# Interface mutations in a nanobody against a BrnT family toxin

The target is a bacterial BrnT family toxin: MLEEVNGFDWDEGNSAKCWNRVSKEEIEYLFQQPDILIAPDIQHSENEDRYLAIGISSREKYIFVAFTFRNKQDQILIRPISARYMRDKEVQRYGQRFPKT

The starting nanobody (VHH), numbered sequentially along its chain: QVQLVETGGGLVQPGGSLRLSCTASGFIVRKHNMNWVRQAPGKGLEWLSGILAGVGPKYYADSVKGRFTISRDNAKNTLYLQMNSLQPDDTAVYFCAKSDFFGPKGLEPENLDIWGQGTQVTVSS

Here is the predicted structure of the unmutated complex.
């Protein structure tokens, strides 16, 4: 888990949008992995800071997760906005940024 | 067109403190992942600390956690590294750098795309 982050912010506004494409378990697993990569989503950061997370899910598939941070009860939470599996072209493009095993 | 300039290095005695500054031009520091890296004499690059874009959770290598603090002044478009309890092993050239991606274990140097020129920090009696 990223330091200073204490969990996830799920509600009716984001859960179906995410879980219909990538399971809750896979999304949460990604954010617990030390090899997660996070980039700012500058094009979608006009009203709030948005980010893209990429990495390998608990099902050994590459995923994209768009997310933001939320501050609740003095805790910083991850709020996923959307999630999907990477296409083969994307896996080839981003595979160079992951550690070789 | 884009530039990072580090200042604030110098000679300090063991146990002392320094604050490094890194001023950016050509881009907005708050909108990007920013990092501090150092290179000690005869050694490779060591990632020290990063701050995520936006609200910006902060991250530290274990070697500096508790002694170094990264911060950002958005009005001055400037990144800082406050270094306390300095020891001779902290002697190095210190660089700030922009990255596209950020990971919780730090980054390999090839994943940093814009670098400053570096500022020398020397910790000696």
């Amino acid at each position: 888990m990223l330091e200073e982050v204490n969990g996830f912010d799920w509600d009716e506004g984001n859960s179906a949008k995410c879980w219909n494409r990538v399971s809750k378990e896979e999304i949460e697993y990604l954010f617990q992995q030390p090899d997660i990569l996070i980039a700012p989503d500058i094009q979608h950061s006009e009203n709030e800071d948005r980010y893209l997370a990429i990495g390998i899910s608990s099902r050994e598939k590459y995923i994209f997760v768009a997310f933001t941070f939320r501050n609740k009860q003095d805790q910083i939470l991850i709020r996923p906005i959307s999630a999907r599996y990477m296409r083969d072209k994307e896996v080839q493009r981003y595979g160079q940024r992951f550690p070789k095993t | 067109q884009v530039q990072l300039v580090e200042t604030g290095g110098g000679l300090v005695q063991p146990g002392g403190s320094l604050r490094l500054s890194c001023t950016a031009s050509g881009f907005i520091v708050r909108k990007h992942n920013m990092n501090w890296v150092r290179q000690a004499p005869g050694k490779g690059l060591e990632w020290l600390s990063g701050i995520l874009a936006g609200v910006g959770p902060k991250y530290y290598a274990d070697s500096v956690k508790g002694r170094f603090t990264i911060s950002r002044d958005n009005a001055k478009n400037t990144l800082y590294l406050q270094m306390n309890s300095l020891q001779p092993d902290d002697t190095a050239v210190y660089f700030c750098a922009k990255s596209d991606f950020f990971g919780p274990k730090g980054l390999e140097p090839e994943n940093l795309d814009i670098w400053g020129q570096g500022t020398q920090v020397t910790v000696s009696s």

All structures and effects described here are predictions from a model, and none has been checked by experiment.

## CDR2 and CDR3 at the target's loops and strands

The first variant, G56T+N111D, uses the starting nanobody as its template. G56 in CDR2 only grazes target Y51, and N111 in CDR3 has similarly slight contact with target R97. Predicted affinity rises, and the variant becomes the template. T56 hydrogen-bonds to target E4 and D111 forms a salt bridge with R97, although binder V55 loses its backbone hydrogen bond to target D49. Either new polar contact could account for the gain.

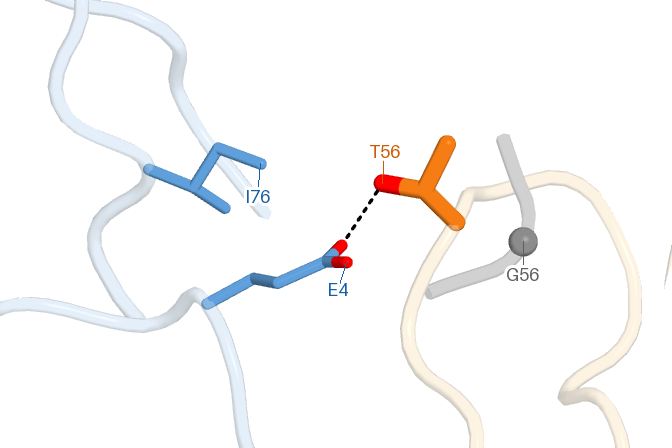
G56T beside target E4 and I76, with the old side chain in gray, the new one in orange and target residues in blue. The close-ups each come from a single predicted structure, whose polar contacts are dashed; the discussion ignores those that don't recur across predictions.

F102V+G103I alters neighboring CDR3 positions. F102 makes a backbone-to-backbone hydrogen bond with target I38, while G103 brushes target I36. The modelled interaction gets much weaker, so the template is kept. V102 preserves the backbone bond and I103 rests against target D35, but binder N33 loses its hydrogen bond to I38, and binder F101 separates from target I54 and Y94. Together, these β-branched residues may distort the loop.

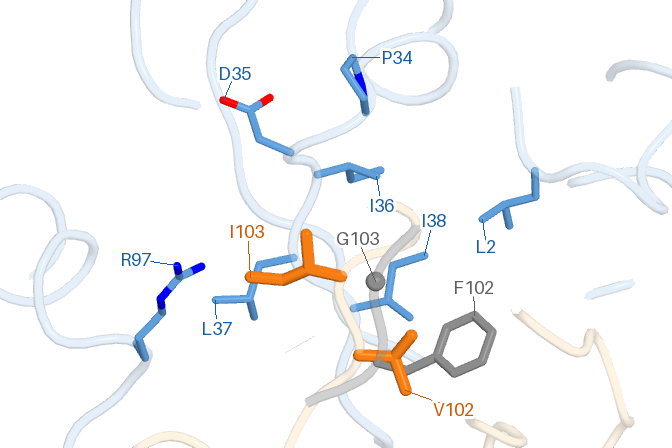
F102V+G103I with target L2, R97 and the segment from P34 to I38.

K58N+K105D replaces two binder lysines: K58, which lies at the fringe of target E3, and K105, which rests on target P34. Predicted affinity falls sharply, and neither mutation is retained. The model cannot place this variant reliably, leaving its contacts unknown. Repulsion between D105 and nearby target D35 is plausible, but K58N may also contribute.

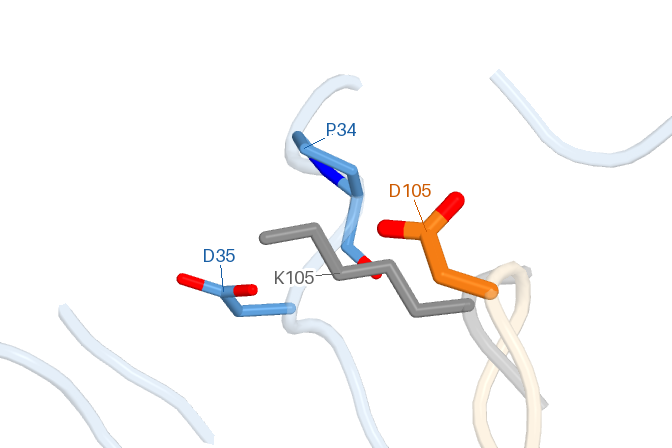
K105D laid onto the template's pose, near target P34 and D35.

L52I changes a CDR2 leucine that nestles against target I38, Y51 and F69. The modelled interaction weakens, and leucine stays. Of those partners, isoleucine keeps only Y51, and binder F101 also loses its packing with target Y94. The two side chains are equal in size, so this hydrophobic patch probably selects for shape, preferring a branch point farther from the backbone.

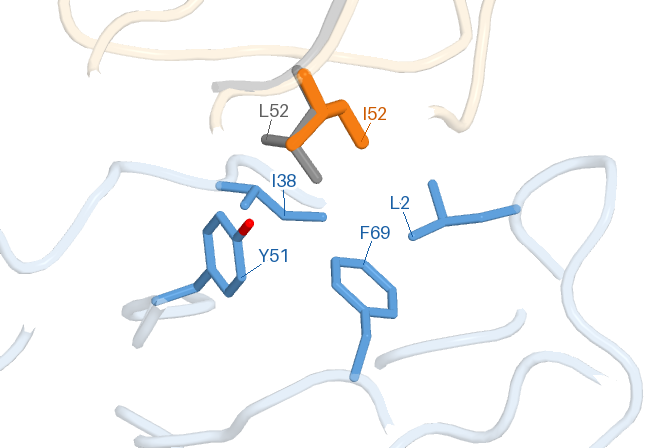
L52I among target L2, I38, Y51 and F69.

K105R exchanges the CDR3 lysine lying against target P34 for another basic residue. Predicted affinity is essentially unchanged, and the template stands. Arginine keeps the P34 contact and adds a salt bridge to target D35. The ion pair may only repay the cost of stripping water from the charges and ordering a flexible side chain.

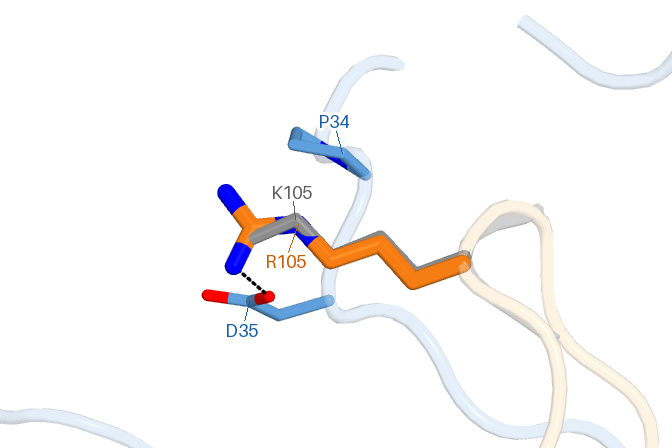
K105R next to target P34 and D35.

In P104M+D111E, the replaced proline sits against target P34 and I36, and the replaced aspartate pairs with target R97. The modelled interaction stays about as strong, and the pair is not adopted. M104 keeps both contacts and reaches target L2, while E111 retains the salt bridge and also lies along R97. Either acid appears to serve at position 111, and the added packing brings no evident net benefit.

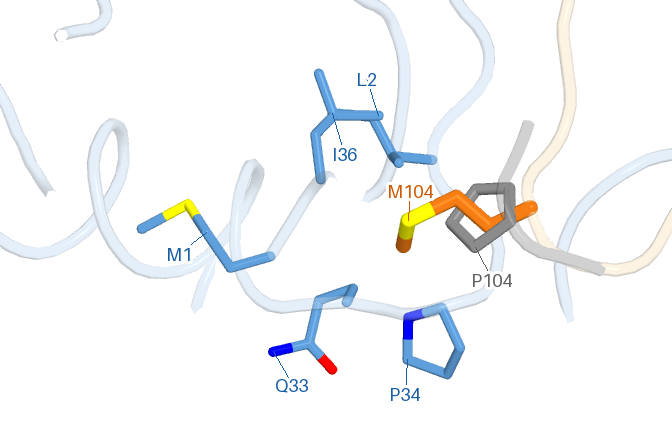
P104M with target M1, L2, Q33, P34 and I36.

Y59V+F101R removes two aromatic rings. Y59 in CDR2 hydrogen-bonds to the backbone of target M1 and lies across L2 and E3; F101 in CDR3 is surrounded by target L37, A39, I54, Y94 and R97. Predicted affinity falls, so both rings stay. V59 scarcely reaches L2. R101 keeps L37 but shifts to target G95 and F98, hydrogen-bonding to the G95 backbone. Binder N33 loses its bond to target I38, and new contacts elsewhere with target L2 and E4 apparently cannot offset the losses. A charged group probably fits the largely hydrophobic F101 site poorly, though either mutation could be responsible.

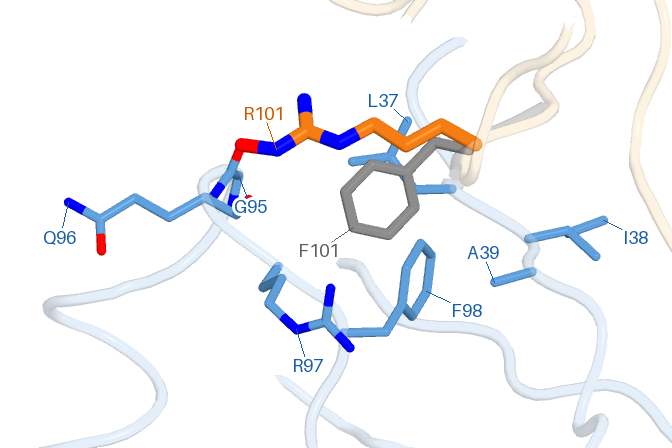
F101R between target L37 to A39 and G95 to F98.

G54N+K105E changes binder G54, in light contact with target D49 and Y51, along with the lysine on target P34. The result is a far weaker modelled interaction, and the variant is set aside. No dependable binding geometry emerges. As with K105D, an acid near target D35 may be repelled, although losing a flexible glycine in CDR2 could matter too.

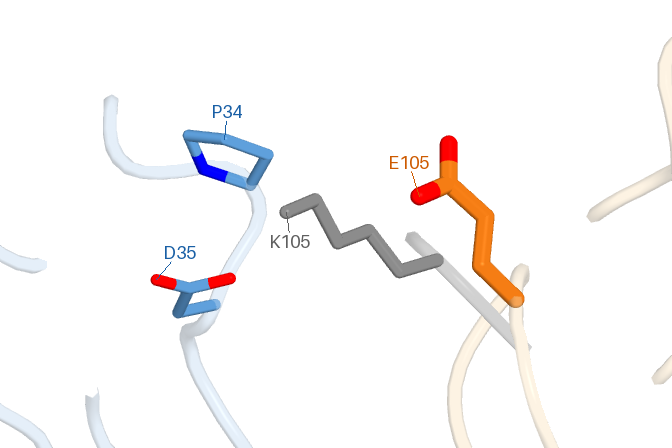
K105E superimposed on the template's pose, beside target P34 and D35.

## The surface around target P40, I42 and D49

H32W+K105V enlarges a CDR1 histidine that just reaches target I42 and shortens the side chain on target P34. Predicted affinity falls, leaving the template as it is. W32 now lies against target P40 and I42, and V105 still meets P34. These contacts do not explain the decline, which cannot be assigned to either mutation alone.

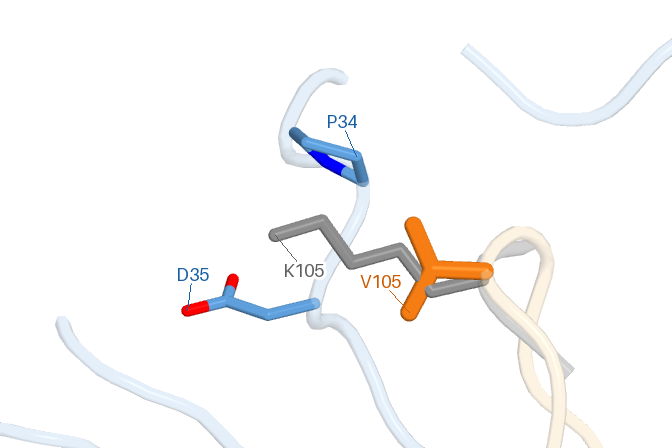
K105V near target P34 and D35.

G54H+K58H introduces two histidines into CDR2, where G54 skims target D49 and Y51 and K58 skims target E3. The modelled interaction gets weaker, and both are dropped. H54 presses against D49 and Y51, H58 remains peripheral to target E3 and E4, and binder F102 gains contact with target L2. Both variants that replace G54 fare poorly, suggesting a preference for glycine's small size or backbone freedom, but neither isolates that position.

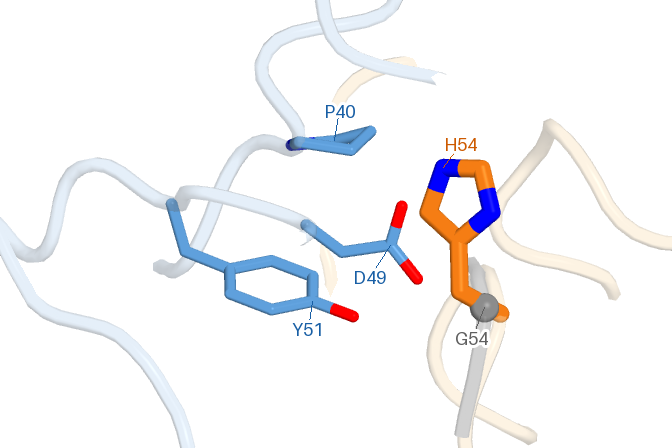
G54H with target P40, D49 and Y51.

K31V+N33E lies within CDR1. K31 has marginal contact with target P40 and I42, whereas N33 hydrogen-bonds to the backbone of target I38. A steep fall in predicted affinity follows, and the template is retained. The modelled complex is too uncertain to assign contacts. One possible cause is that glutamate cannot donate a hydrogen bond as asparagine's amide can, and would put a charge against the target backbone.

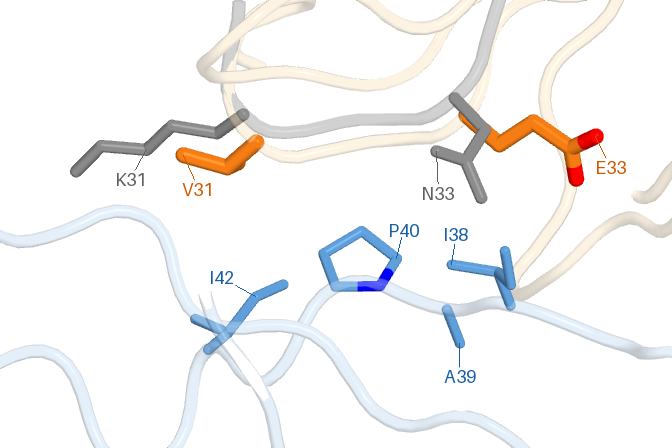
K31V+N33E alongside target I38, A39, P40 and I42.

R30Y+D100W replaces the CDR1 arginine that forms a salt bridge with target D49, and a CDR3 aspartate at the edge of target I38, A39 and P40. Predicted affinity holds roughly steady, and the variant is not carried forward. Y30 hydrogen-bonds to D49, perhaps substituting for the ion pair. Despite its bulk, W100 engages the target no more closely than aspartate does.

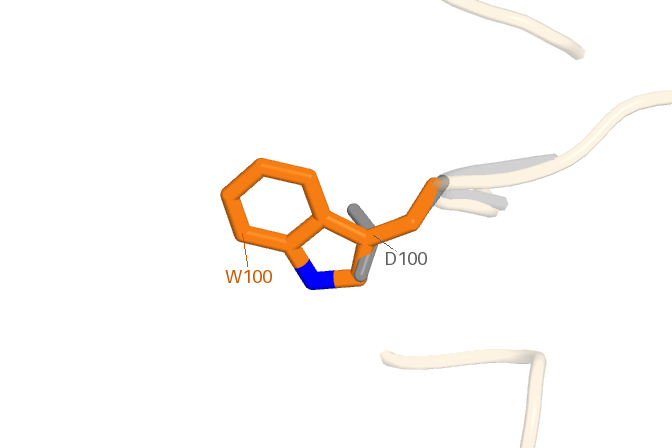
D100W, with no target residue close enough to be drawn.

D100E lengthens that same aspartate, loosely adjacent to target I38, A39 and P40, by one methylene group. The modelled interaction gets stronger, and E100 enters the template. Glutamate makes the same faint contacts, so they offer no explanation. Its longer reach might improve electrostatic attraction to target R97, but no salt bridge between them appears in this variant.

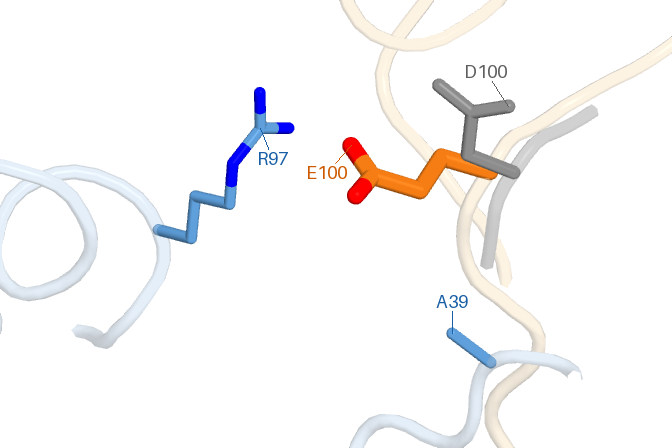
D100E with target A39 and R97.

## The target's N-terminal region, the P34 segment and R97

P57I+K105L changes a CDR2 proline that, in the current template, only grazes target E3 and E4, and the lysine now lying against target P34 and D35. Predicted affinity rises, making this variant the template. I57 settles against target F69, while L105 keeps both of the lysine's contacts. Added hydrophobic packing with F69 is a reasonable explanation, although the two contributions are not separated.

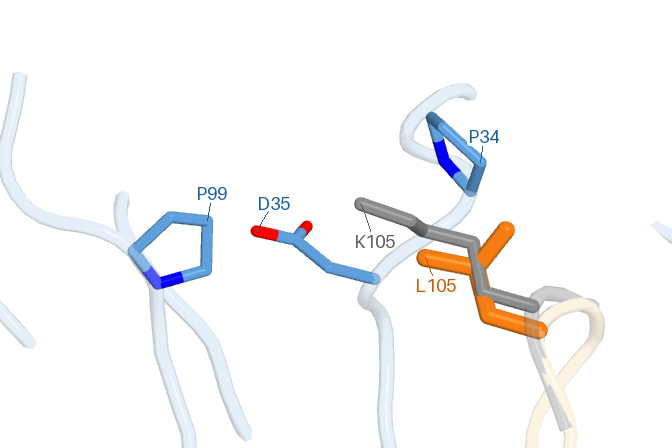
K105L with target P34, D35 and P99.

I57K+E100L puts a charge in place of the isoleucine on target F69. It also removes the glutamate that loosely borders target I38, A39, P40, R93 and Y94. The modelled interaction weakens, and neither mutation is kept. K57 turns to target E3, L100 meets A39, and binder T56 loses its hydrogen bond to target E4. The cost may come from leaving F69, from losing the acid at position 100, or from both.

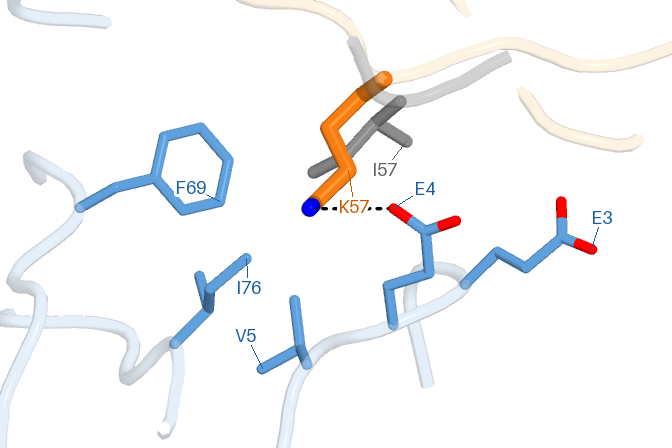
I57K among target E3, E4, V5, F69 and I76.

N33K+F101M alters the asparagine bonded to the backbone of target I38 and the phenylalanine seated among target L37, A39, I54, Y94 and R97. Predicted affinity falls by a wide margin, so the template stands. The model finds no trustworthy arrangement for the complex. Lysine is probably too long to reproduce the backbone bond, and methionine lacks a ring's broad, rigid surface; either could drive the loss.

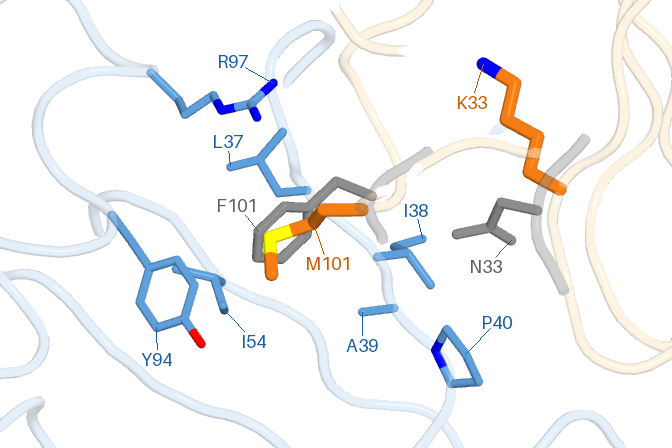
N33K+F101M with target L37 to P40, I54, Y94 and R97.

T56S+L105R trims the threonine that hydrogen-bonds to target E4 and replaces the leucine against target P34 and D35. The strength of the modelled interaction hardly moves, and the template is kept. S56 has only slight contact with E4, while R105 rests on P34 and forms a salt bridge with D35. The changes could offset each other, but the neutral result for K105R suggests that both may simply be minor.

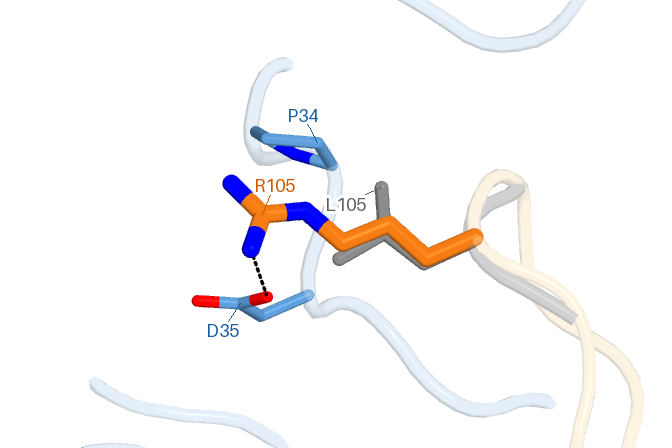
L105R beside target P34 and D35.

D111N restores the starting residue at the CDR3 position that forms a salt bridge with target R97. Predicted affinity falls sharply, and aspartate stays. N111 hardly reaches R97, which pairs with binder E100 instead. CDR2 contacts also rearrange: T56 loses its bond to target E4 and Y59 loses its hold on target E3, while K58 gains a backbone bond to E4 and Y59 meets target M1. Because the two residues are nearly identical in size, this single mutation points to the charge at position 111 as important, and E100 appears unable to stand in for it.

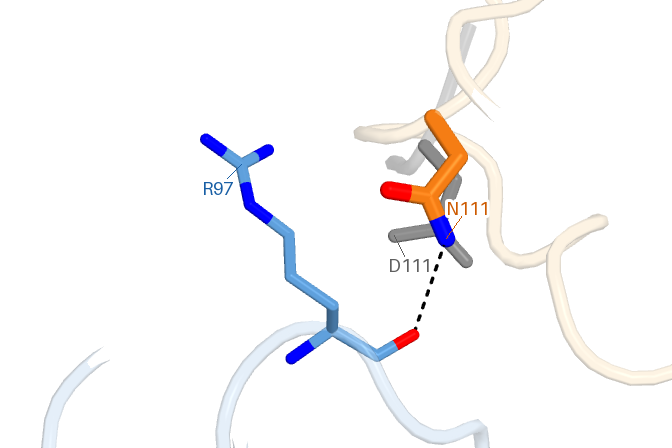
D111N facing target R97.

K58A+L105R truncates the lysine at the margin of target E3 and again replaces the leucine on target P34 and D35. Predicted affinity stays level, and the template is unchanged. A58 remains marginal to E3, and R105 contacts P34, this time without a salt bridge. The lysine side chain at position 58 thus seems dispensable, which casts more suspicion on the acid in K58N+K105D.

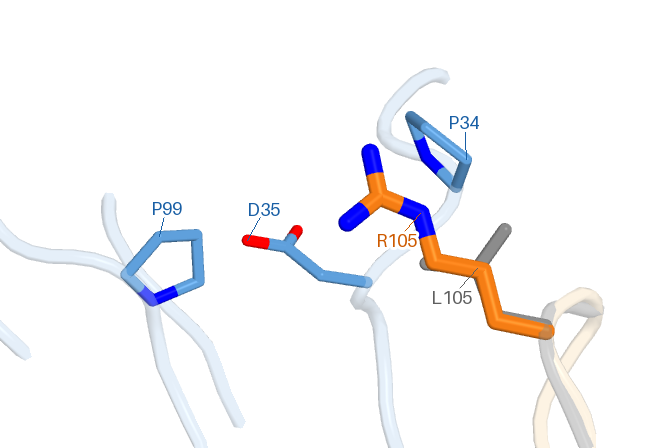
L105R with target P34, D35 and P99.

## The whole interface

The best design in the series carries G56T+P57I+D100E+K105L+N111D. Its predicted affinity is far higher than that of the starting nanobody, and its interface is modelled with confidence.

Its sequence is: QVQLVETGGGLVQPGGSLRLSCTASGFIVRKHNMNWVRQAPGKGLEWLSGILAGVTIKYYADSVKGRFTISRDNAKNTLYLQMNSLQPDDTAVYFCAKSEFFGPLGLEPEDLDIWGQGTQVTVSS

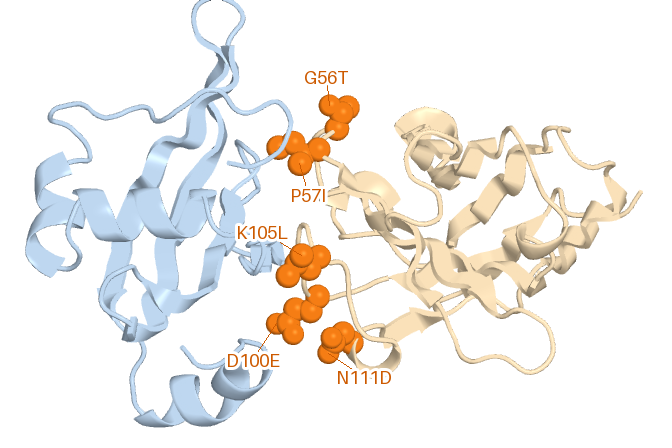
The whole complex, with the target in pale blue, the binder in pale orange and side chains that differ from the start as orange spheres.

The predictions favor a binder that combines hydrophobic packing with a few well-placed polar groups. The clearest preferences, each from a single mutation, are an acid at binder position 111 to pair with target R97, leucine over isoleucine at 52 against target I38, Y51 and F69, and glutamate over aspartate at 100. Paired mutations support, less directly, phenylalanine at 101 in the site bounded by target L37 and Y94, asparagine at 33 for the target I38 backbone, isoleucine at 57 against target F69, and tyrosine at 59 along the target's N-terminus.

Binder positions 30, 58 and 104 appear more permissive, position 56 accepts threonine or serine, and 105 accommodates leucine, lysine or arginine. The predictions disfavor a neutral amide at 111 and, on the evidence of paired mutations, an acid at 105 near target D35, a charge at 33, larger residues in place of G54, and β-branched residues at 102 and 103 together. Extra contacts alone are a poor guide, since several variants gain them with no rise in predicted affinity.